The target is ribose 5-phosphate isomerase B, an enzyme that interconverts ribose 5-phosphate and ribulose 5-phosphate. The site spans strands, helices and connecting loops, where charged side chains and exposed backbone lie beside hydrophobic residues.

Target sequence: MYKIEVDKPIFYLCELLKPHIMKISIGNDHAGTDYKFAVSEYLKSKNIEVINHGTDSEDSVDYPDFVHPVARDVENGEVDLGIIICGSGNGASMTANKHQGIRCALCWTKEIAELAREHNNANILSIPARYTSKAQALEMVKVFLETEFAGGRHATRVGKIACN

The binder is a nanobody (VHH), starting from this sequence: EVQLVESGGGLVQPGGSLTLSCAASGFIVGNNRMAWYRQAPGKKRELVAYIIRKDDIGFMDSVKGRFTISRDNAKNSVYLQMNSLRAEDTAVYYCAKLRQLSLMSQVIEVEYWGQGTLVTVSS

This is the structural model for those sequences.
Amino acid sequence: MYKIEVDKPIFYLCELLKPHIMKISIGNDHAGTDYKFAVSEYLKSKNIEVINHGTDSEDSVDYPDFVHPVARDVENGEVDLGIIICGSGNGASMTANKHQGIRCALCWTKEIAELAREHNNANILSIPARYTSKAQALEMVKVFLETEFAGGRHATRVGKIACN
Amino acid sequence: EVQLVESGGGLVQPGGSLTLSCAASGFIVGNNRMAWYRQAPGKKRELVAYIIRKDDIGFMDSVKGRFTISRDNAKNSVYLQMNSLRAEDTAVYYCAKLRQLSLMSQVIEVEYWGQGTLVTVSS
């Protein structure tokens, strides 16, 4: 069993990282369709590849059918992050969090979305479409993408989230 | 607590192959950025390969085409397959968990290191 040494500073060799195209999976129920299209346009404007799992209409659907594919993509490393958009966001968030590798954060302000990344290393953003404006949703997406995970004591706490 | 345990190092002839394994605990490998580094005696530790996503993998120039990196979420492990080994590949190889920086960042920073496994390429 080995201990990890974290104080070596040799890690700032930026020359080896090539720019990569971010991938984000997005899914929604019928309450989130309009928001999903607005968020998708924003992501594409930032040169981010969007994997759209639907739904694309306003016809009533069962949210787990559209949340599970997003969660699987994130958990299996097919995409960098997920975004799910439903009415209140509660059921969608519960569904995503059944996946062992997922830390889904239900957010309704940009400050909560920032902390979800910074402190909780969230890998899926859940947006409650009926309780936020599109402008608020876009701000939440923006800070979710731009905020670094702080690590340190937060990494220890995050490591205790998953059940076994 | 995060731990990284490398295995699979050893003595191998030039032209041979070796598979290094890194078993992780305290986090899920499949949705974290992982890397392999190596350090030859008297040299600085250098990045060998990294994996950010299934389709976002990188290698240093001298190992491209000879090495591959993969991960197995069921075993929570990262692998470095090394083929066509050369004497200059002799080093201690380290598994690393990379810090989750801003997703817009292109900077690599190591958050956790393994203890290393020695690979010796000698006839």

All structures and effects on binding described here are computed, not measured. Residues are numbered sequentially along each chain rather than by an antibody scheme. Each candidate makes one change to the working design, the best so far, and is compared with it.

## Candidate 1: N31H

N31H, in CDR1, is predicted to impair binding. The asparagine hydrogen-bonds to the backbone of target G101, and a bulkier ring may fit poorly there. The variant cannot be placed reliably, so that explanation is tentative. N31 stays.

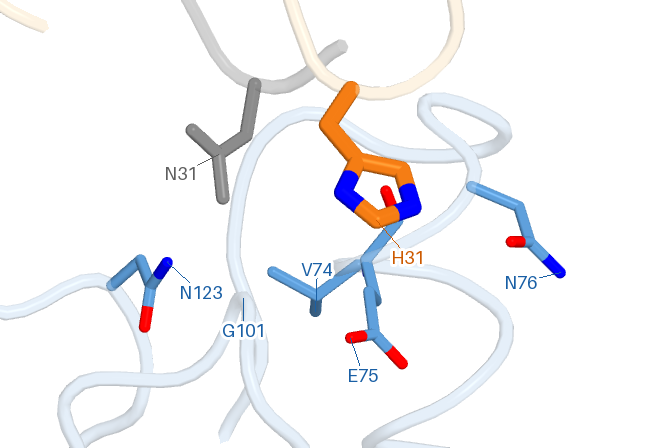
N31H beside target E75 and G101, with the old side chain gray, the new one orange and target residues blue. Only one of the repeated predictions is pictured each time, with dashes for its possible hydrogen bonds; the text follows the consensus of the predictions, so the two can differ.

## Candidate 2: G30E

Changing the neighboring CDR1 residue, G30E, is expected to reduce affinity. Glycine only grazes target E75, N76 and G77. Glutamate could crowd this stretch or repel E75, but there is no trustworthy pose to check against. The change is dropped.

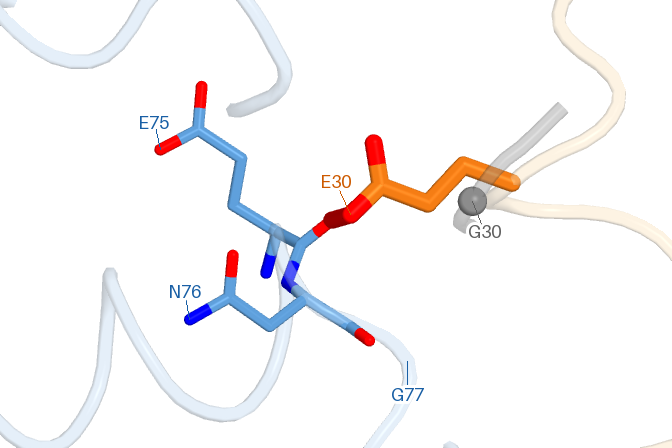
G30E with target E75, N76 and G77.

## Candidate 3: G30A

G30A leaves predicted binding about the same. Alanine still brushes target E75 and G77, while binder V107 loses its packing against target Y12. A methyl group seems tolerable in this pose, but the working design keeps glycine.

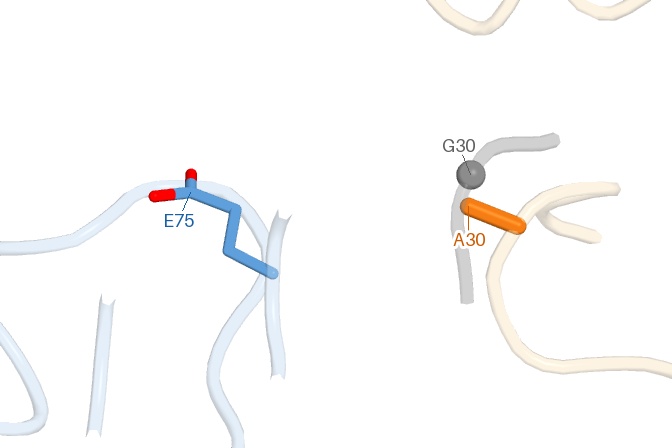
G30A next to target E75.

## Candidate 4: I28V

With I28V in CDR1, expected affinity is essentially unchanged. Isoleucine rests against target Q100, whereas the shorter valine just reaches target G101. Binder Y50 also loses contact with target L17, suggesting that neither packing contact contributes much. I28 is retained.

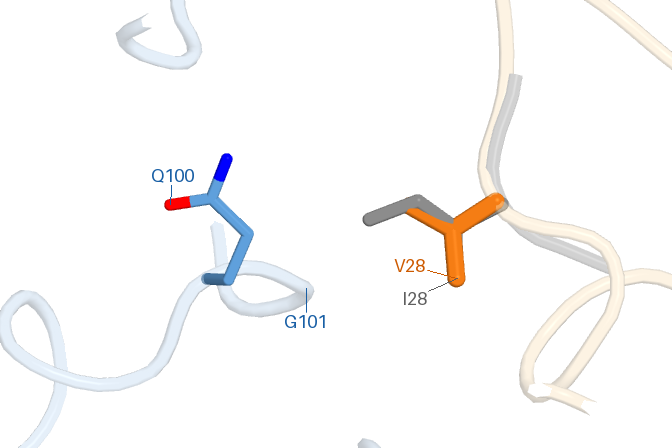
I28V with target Q100 and G101.

## Candidate 5: E111A

The CDR3 change E111A is predicted to impair binding. The glutamate makes only glancing contact with target G151 and A155, and the variant's placement is uncertain. These contacts do not explain the loss, and the change is set aside.

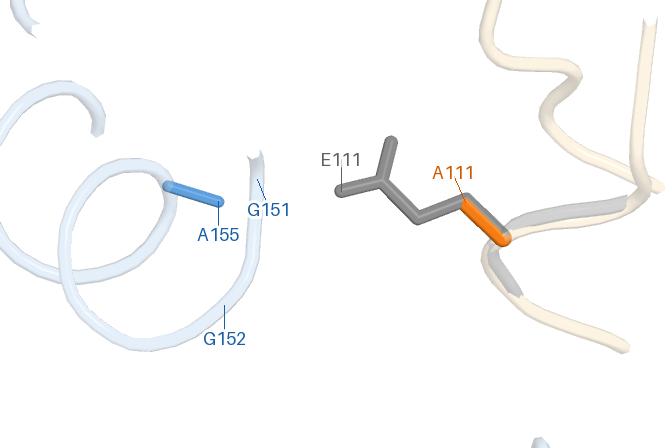
E111A, laid onto the earlier pose, near target G151, G152 and A155.

## Candidate 6: Q106I

Q106I, also in CDR3, is expected to enhance affinity greatly. Glutamine has no consistent partner, but isoleucine packs against target H20, and the binder repositions. Binder D56 gains a salt bridge to target K18, and the backbone of binder L101 gains hydrogen bonds to target R117 and the F149 backbone. Binder V107 leaves target Y12.

A branched hydrocarbon can pack well against a histidine ring without burying a polar amide, which may help seat the whole loop. This candidate becomes the working design.

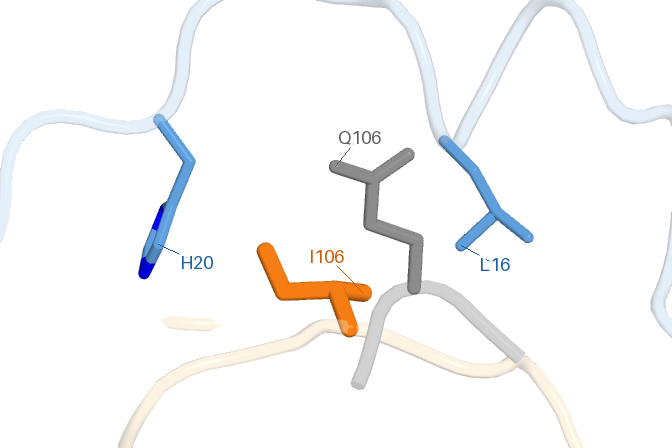
Q106I near target L16 and H20, with the old binder laid onto the new pose.

## Candidate 7: F59Y

Adding a hydroxyl in CDR2 through F59Y is predicted to impair binding. The pose moves, yet neither ring touches the target consistently, so direct contacts offer no explanation. F59 stays.

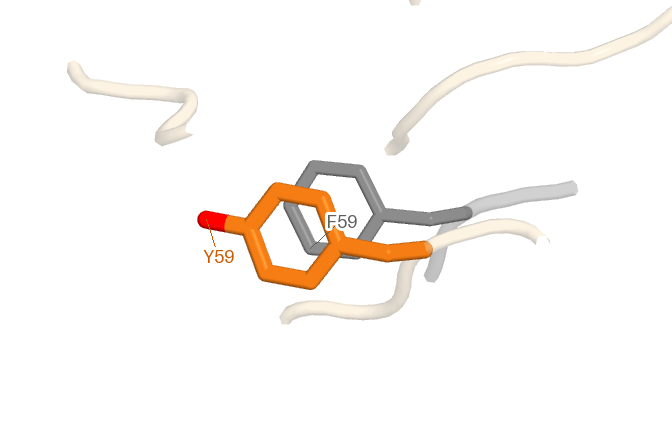
F59Y, with no target residue close enough to draw.

## Candidate 8: D55Q

D55Q, in CDR2, is expected to reduce affinity sharply. Aspartate forms a salt bridge with target K23. Glutamine can hydrogen-bond but is longer and uncharged, so losing the ion pair is a likely cause, although the variant has no dependable pose. D55 is kept.

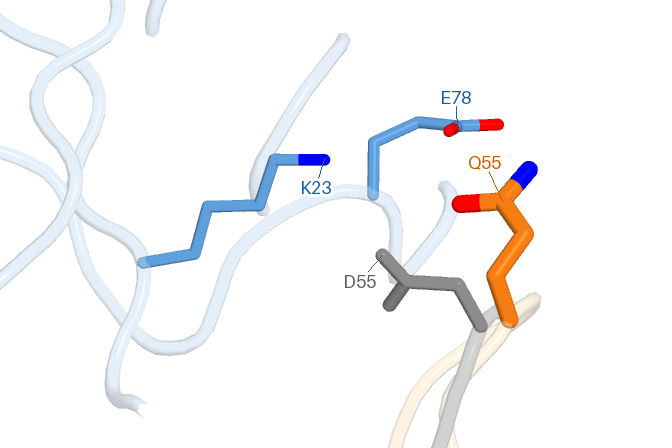
D55Q with target K23 and E78.

## Candidate 9: L103W

In CDR3, L103W is predicted to impair binding severely. Leucine nestles against target M22, L81 and R117. Tryptophan also reaches target D80 and L145, but the binder shifts, losing its N31 contact with target E75, its D56 salt bridge to target K18 and its L101 hydrogen bond to target R117.

The large ring probably fits only by displacing the binder, so touching more residues need not help. Leucine remains.

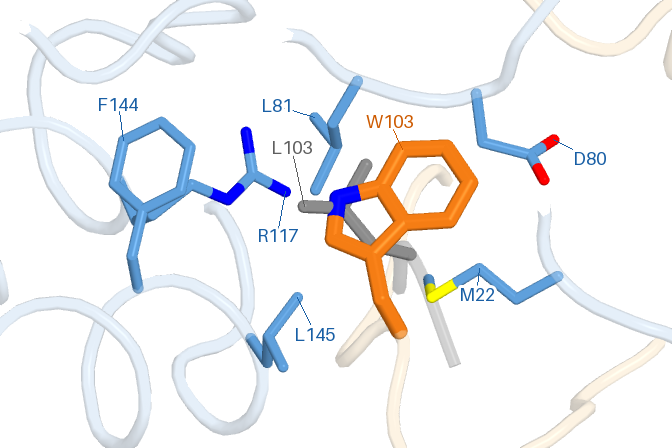
L103W among target M22, D80, L81, R117 and L145.

## Candidate 10: I28H

I28H has little effect on predicted binding. In the current pose, isoleucine skims target E75, Q100 and G101. Histidine packs against E75 and G101 and hydrogen-bonds to the E75 backbone, while binder E109 gains contact with target D7. The cost of stripping water from a polar ring may offset these gains. I28 stays.

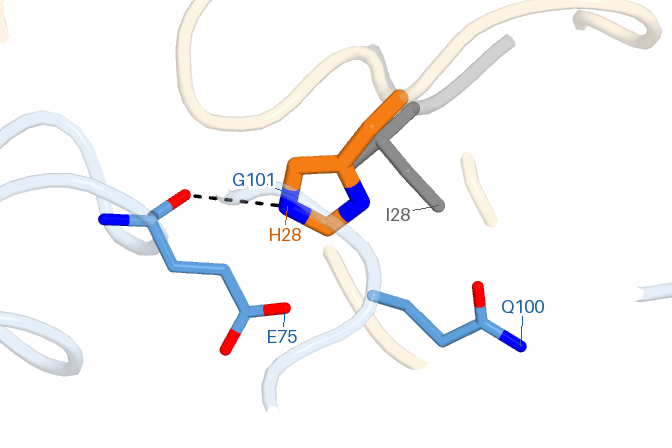
I28H with target E75, Q100 and G101.

## Candidate 11: M104F

M104F, in CDR3, is expected to reduce affinity substantially. Methionine lies against target L145, whereas phenylalanine meets the acidic E146 in an altered pose. Binder L101 loses its hydrogen bonds to target R117 and F149, along with its packing on F149. A flexible chain seems to suit this spot better than a rigid ring, and M104 is retained.

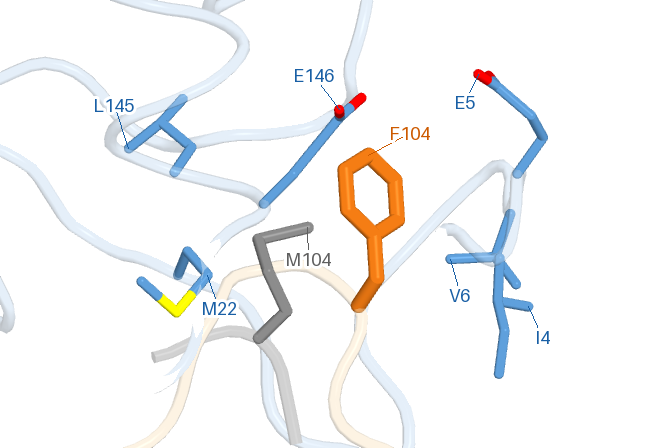
M104F near target M22, L145 and E146.

## Candidate 12: N31T

N31T is predicted to improve binding. Threonine keeps the asparagine's packing against target E75 but gives up its hydrogen bond to the target G101 backbone. As the pose adjusts, binder R53 and the binder L103 backbone gain hydrogen bonds to target H20, and binder framework residue N73 gains one to the target E75 backbone.

Compact threonine may allow a seating that asparagine and the larger histidine do not. The working design is now Q106I+N31T.

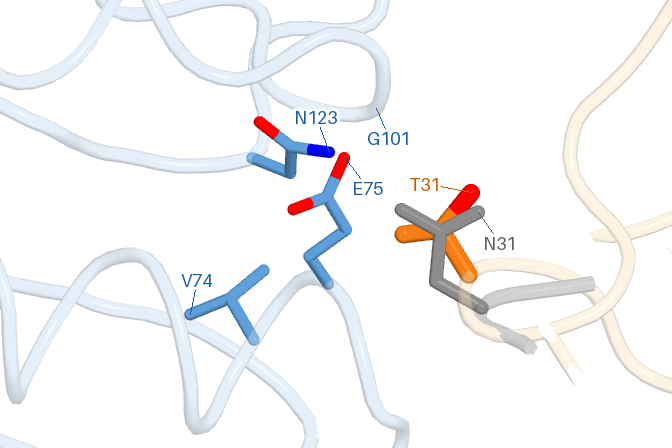
N31T with target V74, E75, G101 and N123.

## Candidate 13: K54T

The CDR2 change K54T is expected to enhance affinity. Lysine's salt bridge to target E78 gives way to a hydrogen bond and packing with the same residue. Threonine preserves the backbone-to-backbone bond with target G77 and adds another hydrogen bond to that backbone.

In the binder framework, R71 now packs against target G77 and bonds to the N76 and G77 backbones. Binder N73 loses hydrogen bonds to target E75 and N76, and binder I108 leaves target L13. A close polar fit apparently outweighs a flexible ion pair here. The working design becomes Q106I+N31T+K54T.

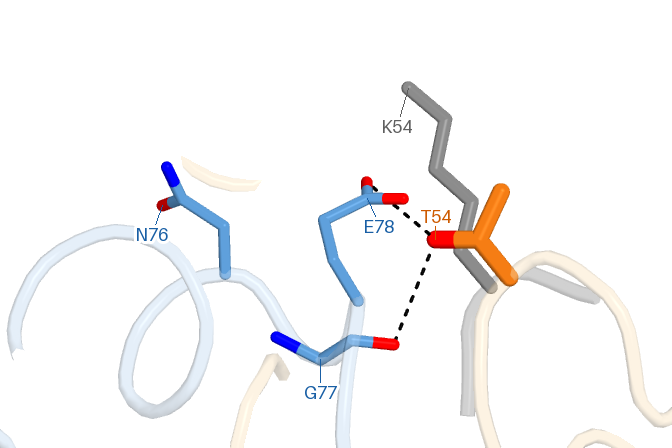
K54T beside target N76, G77 and E78.

## Candidate 14: S102T

S102T, in CDR3, is predicted to impair binding greatly. Serine sits against target E148, and threonine touches E146 as well. The binder moves, and its R71, N73 and L101 lose their packing against target G77, N76 and F149, respectively. Even one added methyl seems enough to disturb contacts across the interface. S102 stays.

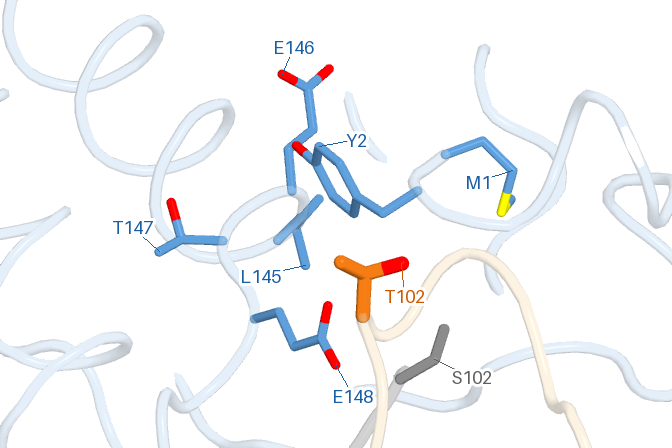
S102T with target E146, T147 and E148.

## Candidate 15: G30A

Made on the current working design, G30A is expected to reduce affinity sharply. Glycine now forms a backbone-to-backbone hydrogen bond with target G77, whereas alanine presses against N76 instead. In the shifted pose, binder M104 and I106 lose their backbone bonds to target H20 and K18, although binder D56 and Y50 pick up contacts with those residues.

The same change is neutral in candidate 3, where contact is loose. The closer fit probably leaves no room for a methyl, showing how tolerance can depend on the rest of the design. Glycine is kept.

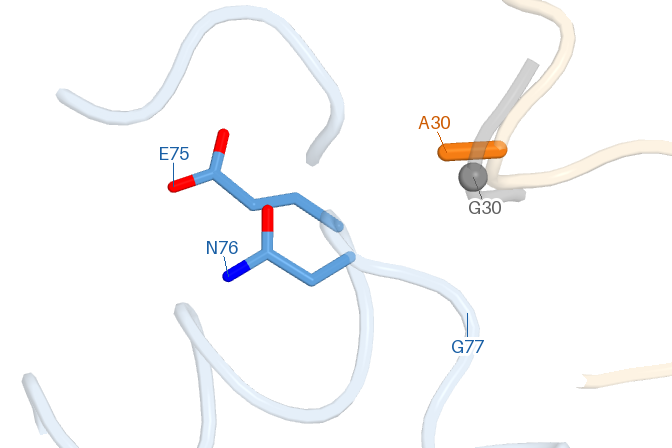
G30A with target E75, N76 and G77.

## Candidate 16: S102F

S102F is predicted to impair binding severely. Where serine packs only against target E148, phenylalanine reaches target M22, D80, L81 and R117, and its backbone bonds to E148. The binder shifts, gaining hydrogen bonds to target H20 and K18 but losing framework contacts with target N76 and G77.

The ring may compete with binder L103 for the same patch. Together with S102T, this suggests that the position needs a small residue, and serine remains.

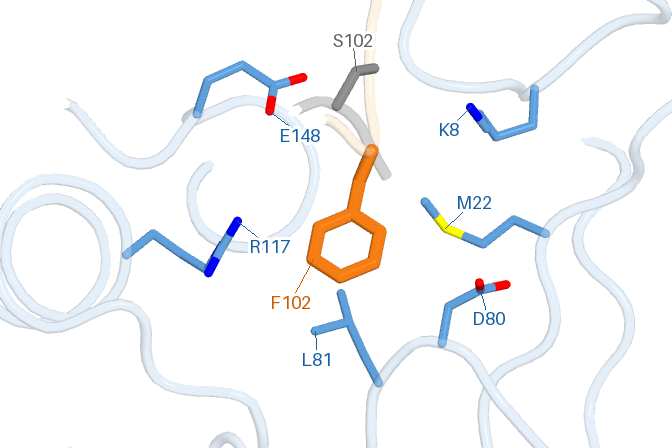
S102F among target M22, D80, L81, R117 and E148.

## Candidate 17: R53Q

R53Q, in CDR2, is expected to reduce affinity greatly. On the target, arginine forms a salt bridge with D80, hydrogen-bonds to H20 and the I21 backbone, and lies against K23 and V79. Glutamine lacks the charge and probably the reach to do all this, though its own placement is unresolved. R53 stays.

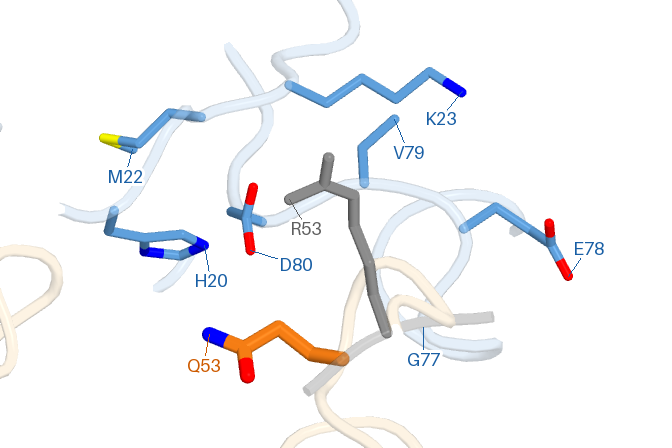
R53Q, laid onto the earlier pose, near target H20, K23, V79 and D80.

## The overall best design

Q106I+N31T+K54T ranks highest. It is predicted to bind far better than the starting design, and its interface is modelled with confidence.

Final sequence: EVQLVESGGGLVQPGGSLTLSCAASGFIVGTNRMAWYRQAPGKKRELVAYIIRTDDIGFMDSVKGRFTISRDNAKNSVYLQMNSLRAEDTAVYYCAKLRQLSLMSIVIEVEYWGQGTLVTVSS

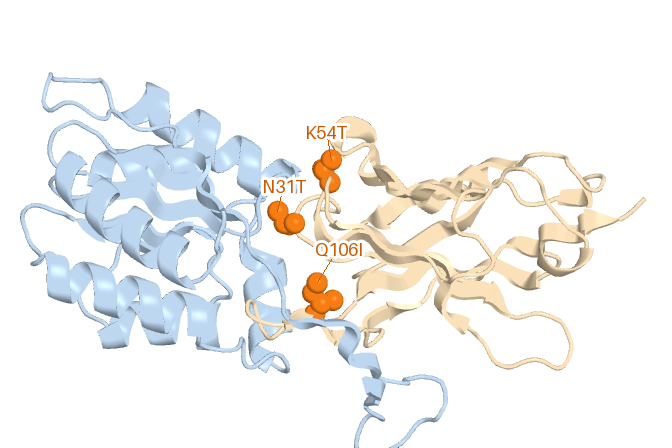
The final complex, with the target pale blue, the binder pale orange and the side chains of Q106I+N31T+K54T as orange spheres.

## What this target wants

In CDR3, the predictions favor nonaromatic hydrophobic side chains: binder L103 against target M22, L81 and R117, M104 against target L145, and I106 against target K18 and H20. The loop also hydrogen-bonds through its backbone to target E15, K18, H20 and F149, and does best with a small serine at 102.

In CDR2, they favor complementary charges, pairing binder R53, D55 and D56 with target D80, K23 and K18, respectively, although D56 is never varied. Along target E75 to E78, compact residues are preferred: glycine at binder 30 and threonine at 31 and 54, accompanied by hydrogen bonds from framework R71 and N73. Binder position 28 is comparatively permissive.

The predictions argue against aromatic rings at binder positions 102 to 104, added bulk at 30, 31 or 102, and neutralizing R53 or D55. They also favor keeping binder F59 and E111, for reasons the contacts do not reveal. Above all, they disfavor extra local contact that comes at the expense of the surrounding backbone hydrogen bonds and packing.